User: The target is nitrogen regulatory protein P-II from the Terrabacteria group, and the binder is a nanobody.

Target: MKEVMCIIRLNKVNKTKEALAEAGFPSITCRKVLGRGKKSIDKAYAEAYVEAGEIPPSSYGENLSERGRLIPKRFITLVVKDDEVKTVVDAVISVNSTGTPGDGKIFILPVDEVYRVRDGQSGESAI

Starting binder: QVQLVESGGGLVQAGDSLRLSCAASGRTRSTFALGWFRQALGKEREFVAVINKFTDDTYYTDSVKGRFTISRDNAKNTVYLQMNSLKPEDTAVYYCARGGVFIPGRVTRPEEYDYWGQGTQVTVSS

Backbone model:
Amino acid sequence: MKEVMCIIRLNKVNKTKEALAEAGFPSITCRKVLGRGKKSIDKAYAEAYVEAGEIPPSSYGENLSERGRLIPKRFITLVVKDDEVKTVVDAVISVNSTGTPGDGKIFILPVDEVYRVRDGQSGESAI
Amino acid sequence: QVQLVESGGGLVQAGDSLRLSCAASGRTRSTFALGWFRQALGKEREFVAVINKFTDDTYYTDSVKGRFTISRDNAKNTVYLQMNSLKPEDTAVYYCARGGVFIPGRVTRPEEYDYWGQGTQVTVSS
């Protein structure tokens, strides 16, 4: 089993979820992270939160400089079988690639064991 | 199993238009690039156009830019190639194909596609 960890743009999250669901992977974990970008930080920061339907943190503008441009991104993770990794990677790339900086990254990590909390199922059946 | 069926080919004169259709039946689990290729007599299969299944971004080989338009109808699971201002050099068997990845601005090769139609003949007379 492998964990597929993706850092992607906020405006691509919904289509990424749709692509993964159609490919047979409807269960994903999504969380907020900050990533470096080249846009004006105040505008890009606000746009990223508005597009995601969230309220920007009140202090975000005070902690950011033009040199330290940190822009909200989404961290999406899912656990899949070894032979499913390519399908997931291809889906994420196809939706998120624009050919420009900030398209994101995909990390593949080994997973030793998975347990489903609801019923205690383990292994690939718990995914 | 996935079946891709092209239709809409035929004999036309230079300057005419044709619309090719490619209907898919069955489930295509890992196909994010929907493409058209063509093969003229005695030549290798060459890339024509591709559309991204989810973003609708497109890319065309240089010789058809501005004349051909790729599109899709998700409800019908069908991909189209509108071919305008046809030239004799467009004469070929046209194949639709579906493959795993789309990358903007990149010509995809036949080896990147998992499913292929049987082809439809397009003949353009001068």
């Amino acid at each position: 089993m492998k964990e597929v960890m993706c850092i992607i743009r906020l405006n691509k999250v919904n289509k990424t979820k749709e692509a993964l669901a159609e490919a047979g992977f409807p269960s994903i974990t999504c969380r907020k992270v900050l990533g470096r970008g080249k846009k004006s930080i105040d505008k890009a920061y606000a746009e990223a939160y508005v597009e995601a339907g969230e309220i920007p943190p009140s202090s975000y503008g005070e902690n950011l400089s033009e040199r330290g441009r940190l822009i909200p991104k989404r961290f999406i993770t899912l656990v899949v079988k070894d032979d499913e990794v390519k399908t997931v990677v291809d889906a994420v790339i196809s939706v998120n690639s624009t050919g420009t900086p900030g398209d994101g990254k995909i990390f593949i990590l080994p997973v030793d064991e998975v347990y489903r909390v609801r019923d205690g199922q383990s292994g690939e059946s718990a995914i | 199993q996935v079946q891709l069926v092209e239709s809409g080919g035929g004999l036309v004169q230079a300057g005419d238009s044709l619309r090719l259709s490619c209907a898919a039946s069955g489930r295509t689990r890992s196909t994010f690039a929907l493409g058209w290729f063509r093969q003229a007599l005695g030549k290798e299969r060459e890339f024509v156009a591709v559309i991204n299944k989810f973003t609708d971004d497109t890319y065309y080989t240089d010789s058809v830019k501005g004349r051909f338009t790729i599109s899709r109808d998700n409800a019908k699971n069908t991909v189209y190639l509108q071919m305008n201002s046809l030239k004799p050099e467009d004469t070929a068997v046209y194949y639709c194909a579906r493959g795993g990845v789309f990358i903007p601005g990149r010509v995809t090769r036949p080896e990147e596609y998992d499913y292929w139609g049987q082809g439809t003949q397009v003949t353009v007379s001068s």

Where is the site?

Model: It spans two helical stretches of the target, Lys12 to Ala23 and Thr87 to Val95, and the loop from Ser97 to Gly99. Numbering is sequential along each chain, with no antibody scheme. All structures and outcomes here are computed predictions, unverified by measurement.

User: What's the likely effect of V101I?

Model: Likely no real change in binding. In CDR3, either side chain rests against target Asp90 and Ile93, so the extra carbon seems to add little. The starting binder remains the parent sequence, the best so far, on which each candidate is built.

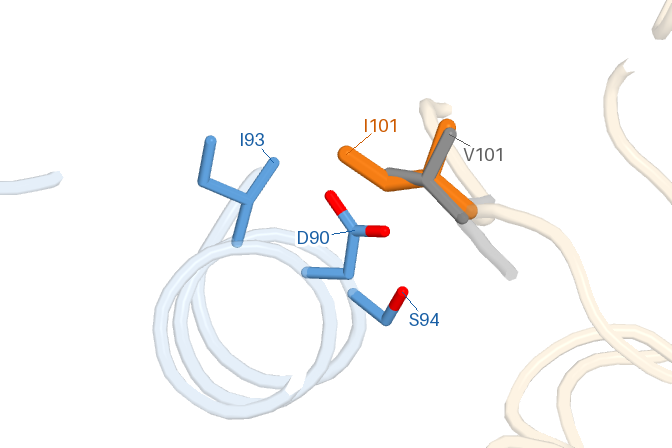
V101I beside target Asp90, Ile93 and Ser94, with the old side chain gray, the new one orange and target residues blue. The close-ups each come from a single predicted structure, whose polar contacts are dashed; the text follows the consensus of the predictions, so the two can differ.

User: Tell me whether K53N+I103P gains or loses affinity.

Model: It is predicted to lose a great deal. In the parent sequence, CDR2's Lys53 forms a salt bridge with target Glu22, and CDR3's Ile103 touches target Ile93. The candidate cannot be placed reliably, so lost charge and a proline-constrained loop are only possible causes.

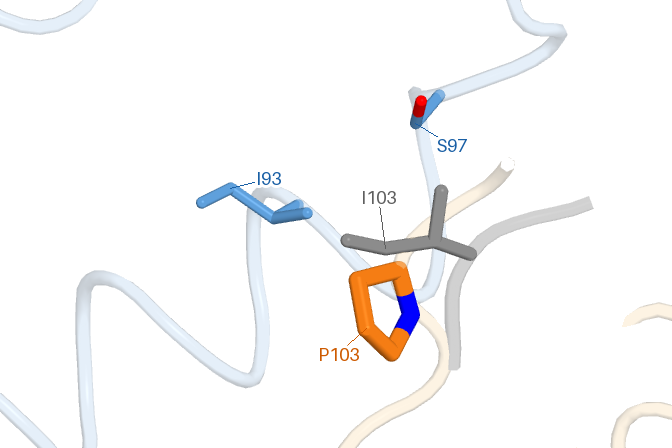
I103P near target Ile93 and Ser97.

User: Does F32Q+F102D make the binder less effective?

Model: Yes, predicted binding is far weaker. CDR1's Phe32 normally covers target Asp90, Ala91 and Ser94, while CDR3's Phe102 hydrogen-bonds to that serine through its backbone. Replacing both rings with polar groups may remove needed packing, but the new arrangement is too uncertain to tell.

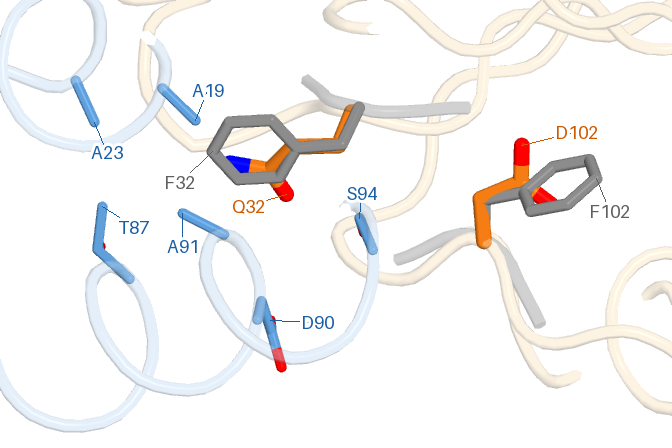
F32Q+F102D near target Asp90, Ala91 and Ser94.

User: Quick question: does F32Y make it bind better?

Model: Yes, predicted binding goes up. Tyrosine keeps the ring against target Ala91 and Ser94 but leaves Asp90, and binder Phe54 gains contact with target Glu18. The hydroxyl may suit this partly polar surface. This candidate becomes the parent sequence.

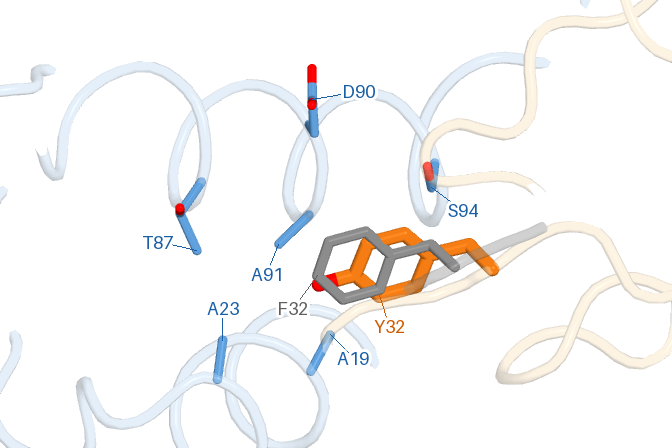
F32Y beside target Asp90, Ala91 and Ser94.

User: Explain what Y32Q+F54E does to binding.

Model: It severely impairs modelled binding. Gln32 retains tyrosine's partners. In CDR2, Phe54 lies against target Glu18, Ala19, Glu22 and Val95, with a backbone hydrogen bond to Lys15. Glu54 keeps only the Ala19 and Val95 packing and brings negative charge near Glu22, whose salt bridge to binder Lys53 disappears. Repulsion plausibly contributes.

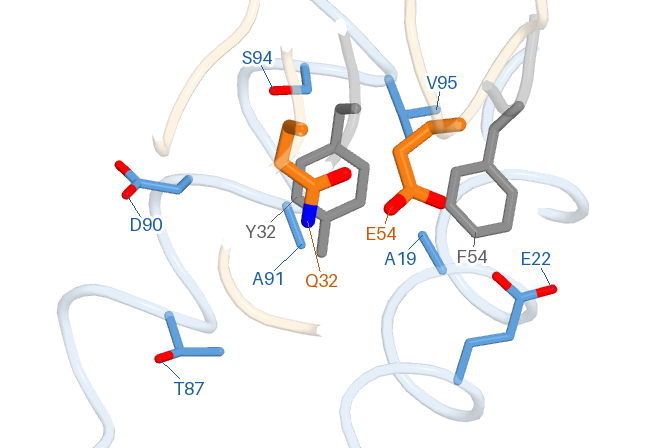
Y32Q+F54E near target Ala19, Glu22, Ala91, Ser94 and Val95.

User: Is F54M+I103L expected to enhance or reduce affinity?

Model: It is expected to enhance it. Met54 keeps phenylalanine's contacts with target Lys15, Glu18, Ala19 and Val95, dropping Glu22, while Leu103 takes over against target Ile93. Flexible methionine may fit better between the helices, though either edit could be responsible. Both enter the parent sequence.

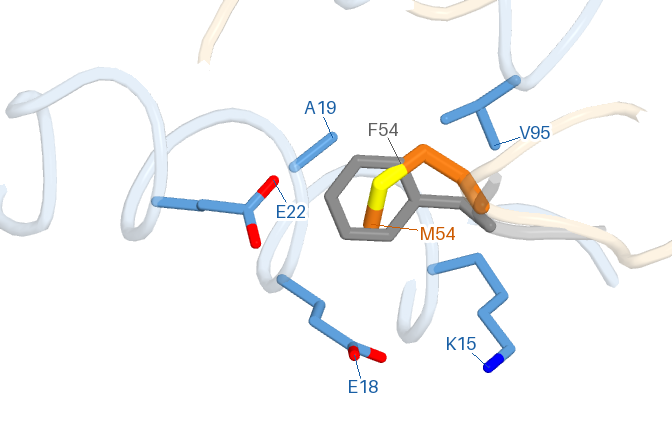
F54M among target Lys15, Glu18, Ala19, Glu22 and Val95.

User: What's the likely effect of K53R+L103K?

Model: Likely no real change. Arg53 preserves the salt bridge to target Glu22, which binder Arg29 now touches too. Lys103 trades leucine's packing on target Ile93 for glancing contact there and at Ser97. Neither edit is kept.

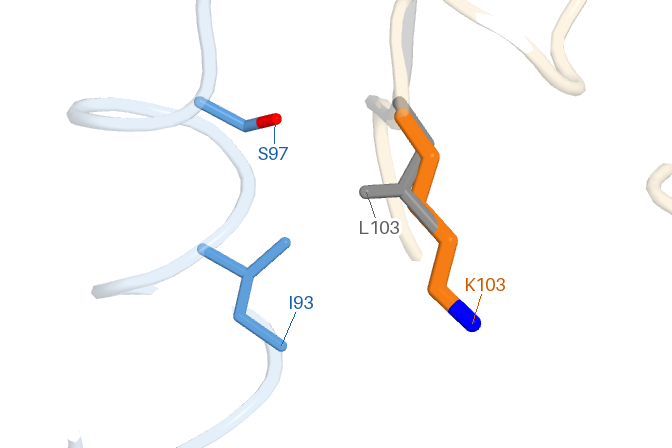
L103K near target Ile93 and Ser97.

User: Tell me whether Y32A+V101I gains or loses affinity.

Model: Predicted affinity falls sharply. Ala32 leaves target Ala91 and hardly reaches Ser94, while Ile101 keeps valine's contacts. Binder Lys53 loses its salt bridge, and Met54 shifts from target Lys15 and Glu18 toward Ala91. Since V101I alone looks neutral, the missing ring is the likelier cause.

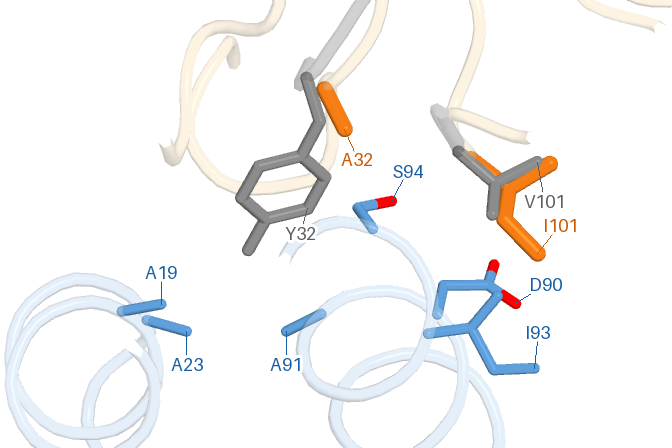
Y32A+V101I near target Asp90, Ala91, Ile93 and Ser94.

User: Does S30Y+K53R make the binder less effective?

Model: No, it is predicted to be more effective. In CDR1, Ser30 only grazes target Thr87, whereas the larger Tyr30 rests on both Thr87 and Ala23. Arg53 maintains the bridge to target Glu22, and binder Arg29 joins it there. The added packing may help, but tyrosine isn't tested alone. The parent sequence takes both edits.

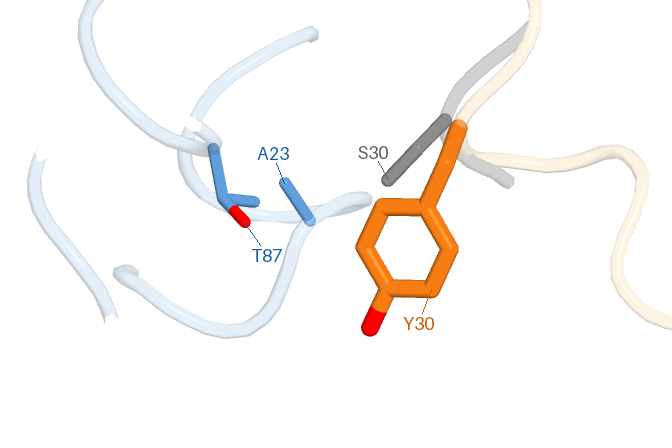
S30Y beside target Ala23 and Thr87.

User: Quick question: does F102Q improve binding?

Model: No, it is predicted to bind worse. Glutamine keeps both the backbone hydrogen bond and the packing with target Ser94, so the contacts don't explain the loss. Phe102 stays.

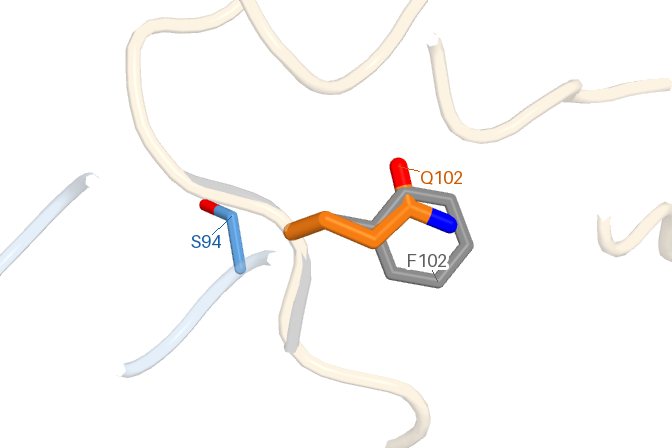
F102Q beside target Ser94.

User: Explain what R29K+Y32T does to binding.

Model: It greatly impairs predicted binding. Lys29 gives up target Glu22 and just brushes Ala23. Thr32 hydrogen-bonds to target Ser94 but loses Ala91, and binder Met54 leaves target Glu18. The new bond apparently cannot offset the lost packing.

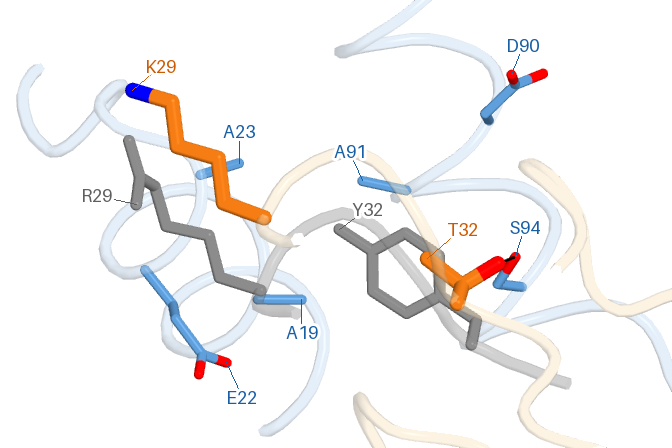
R29K+Y32T near target Glu22, Ala23, Ala91 and Ser94.

User: Is P104S expected to enhance or reduce affinity?

Model: It is expected to do neither. This CDR3 serine keeps proline's contacts with target Ser97 and Thr98 and adds hydrogen bonds to both. Those may merely replace bonds to water. Pro104 stays.

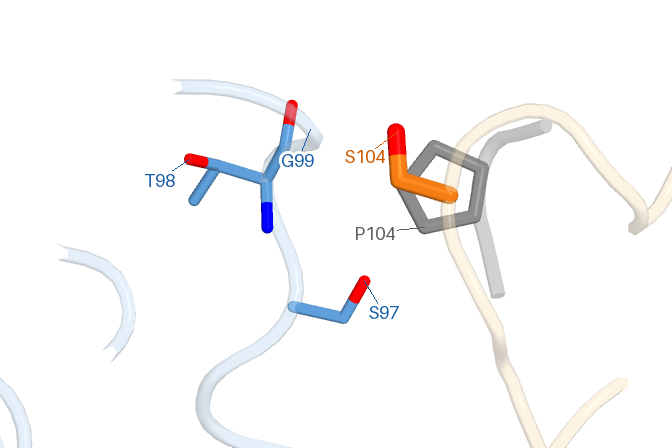
P104S beside target Ser97, Thr98 and Gly99.

User: What's the likely effect of Y30N+G100K?

Model: Likely no real change. Asn30 only skims target Ala23 and Thr87, where tyrosine packs, and CDR3's Lys100, like glycine, scarcely meets target Asp90 and Ser94. The ring may be dispensable, or lysine may compensate. The parent sequence stands.

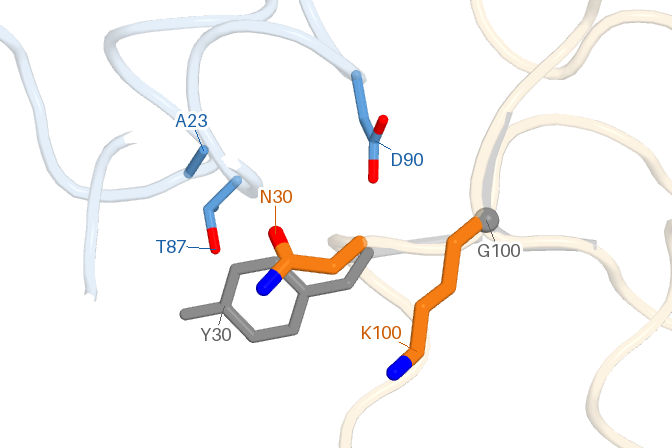
Y30N+G100K near target Ala23, Thr87 and Asp90.

User: Tell me whether Y32N gains or loses affinity.

Model: It loses heavily in the prediction. Asn32 holds target Ser94 but not Ala91. Binder Met54 swaps target Glu18 for Ala91, while binder Arg29 and Tyr30 lose target Glu22 and Ala23, respectively. This single edit suggests the ring also positions its neighbors.

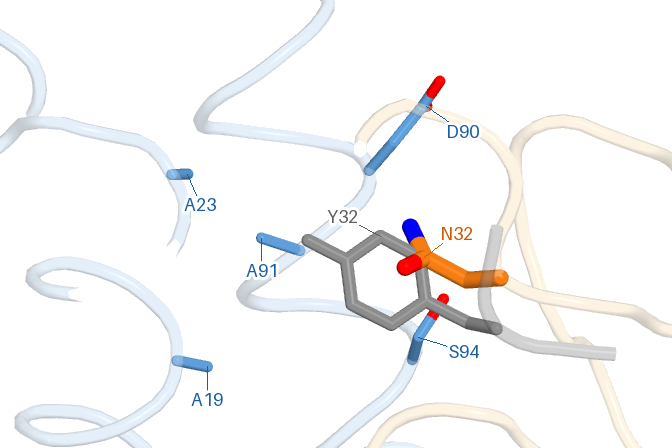
Y32N near target Ala23, Ala91 and Ser94.

User: Does Y32N+V101R make the binder less effective?

Model: Yes, it is predicted to bind worse than the parent sequence. Asn32 again loses target Ala91, and the same neighboring contacts with Glu18, Glu22 and Ala23 vanish. Arg101 keeps valine's partners and adds a salt bridge to target Asp90, perhaps explaining the milder loss than with Y32N alone.

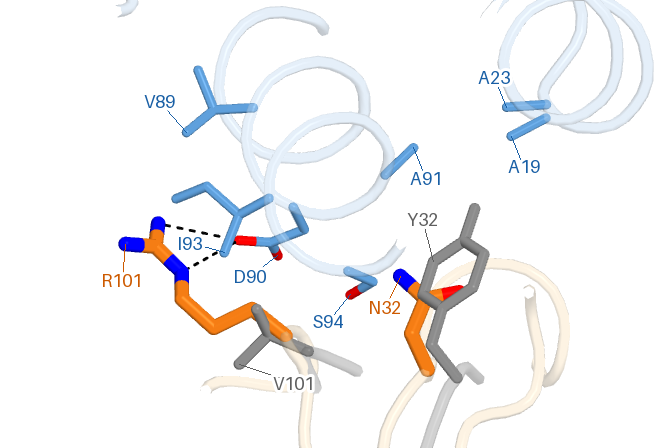
Y32N+V101R near target Asp90, Ala91, Ile93 and Ser94.

User: Quick question: does R29Y+N52S improve binding?

Model: No, computed binding is much worse. Tyr29 still meets target Glu22, but the shorter Ser52 in CDR2 loses asparagine's hydrogen bond to the target's Ser94 backbone. Binder Thr55 also leaves target Val95. That bond may anchor the loop, though the edits aren't separated.

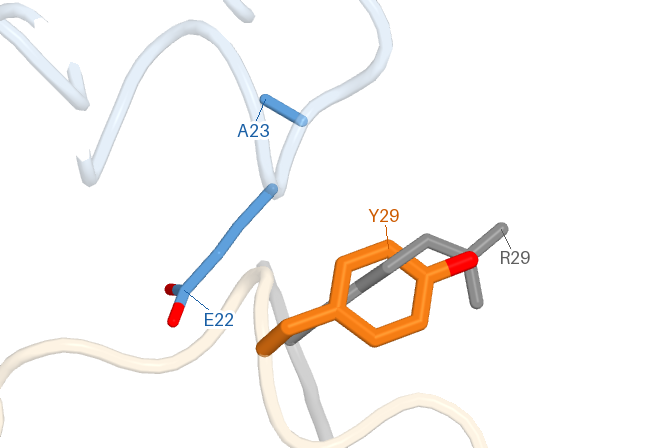
R29Y beside target Glu22 and Ala23.

User: Explain what T55M does to binding.

Model: It leaves predicted binding about the same. Methionine retains threonine's contact with target Val95 and also reaches Lys12 and Lys15, but touching flexible lysines may be worth little. Thr55 stays.

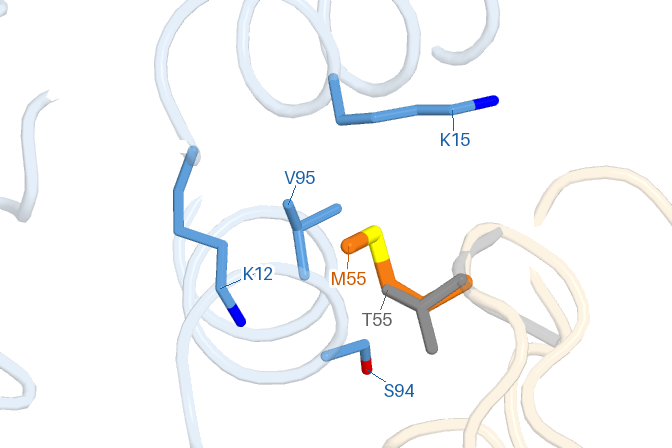
T55M near target Lys12, Lys15 and Val95.

User: Is R29Q+P104H expected to enhance or reduce affinity?

Model: It is expected to do neither. Gln29 still lies against target Glu22. His104 keeps target Ser97 and Thr98, hydrogen-bonds to both and reaches Gly99. Extra bonds to this loop again seem to bring little, and neither edit is kept.

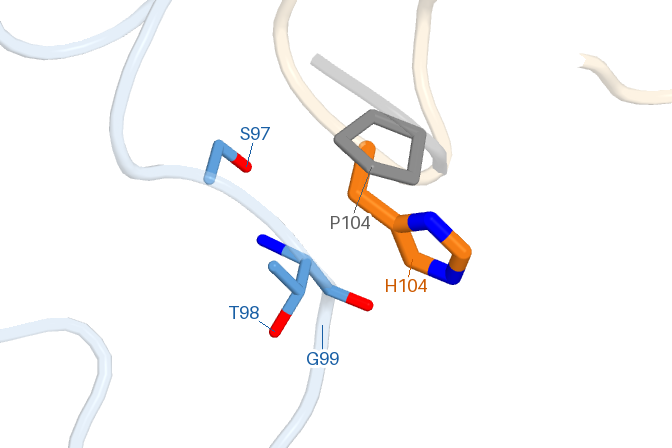
P104H beside target Ser97, Thr98 and Gly99.

User: Which candidate is best overall?

Model: The one carrying S30Y+F32Y+K53R+F54M+I103L, which has a confidently modelled interface and is predicted to bind far better than the start.

Final binder: QVQLVESGGGLVQAGDSLRLSCAASGRTRYTYALGWFRQALGKEREFVAVINRMTDDTYYTDSVKGRFTISRDNAKNTVYLQMNSLKPEDTAVYYCARGGVFLPGRVTRPEEYDYWGQGTQVTVSS

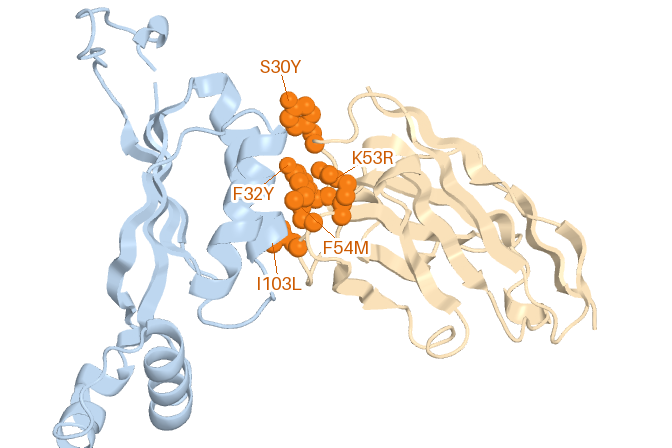
The final complex, with the target pale blue, the binder pale orange and side chains that differ from the start as orange spheres.

User: What does this target want from a binder?

Model: The predictions favor an aromatic ring, preferably tyrosine, at binder position 32, over target Ala91 and Ser94. In CDR2, they favor Asn52 bonding to the target's Ser94 backbone, a positive residue at 53 facing target Glu22, and a hydrophobic one at 54 against target Ala19 and Val95. In CDR3, phenylalanine is preferred to glutamine at 102, flanked by Val101 and Leu103 on target Ile93.

Binder positions 30, 55 and 104 appear more tolerant, and extra contacts there don't reliably help. The predictions argue against small or nonaromatic polar residues at 32 and, from paired edits only, against negative charge at 54 or 102, serine at 52, asparagine at 53 and proline at 103.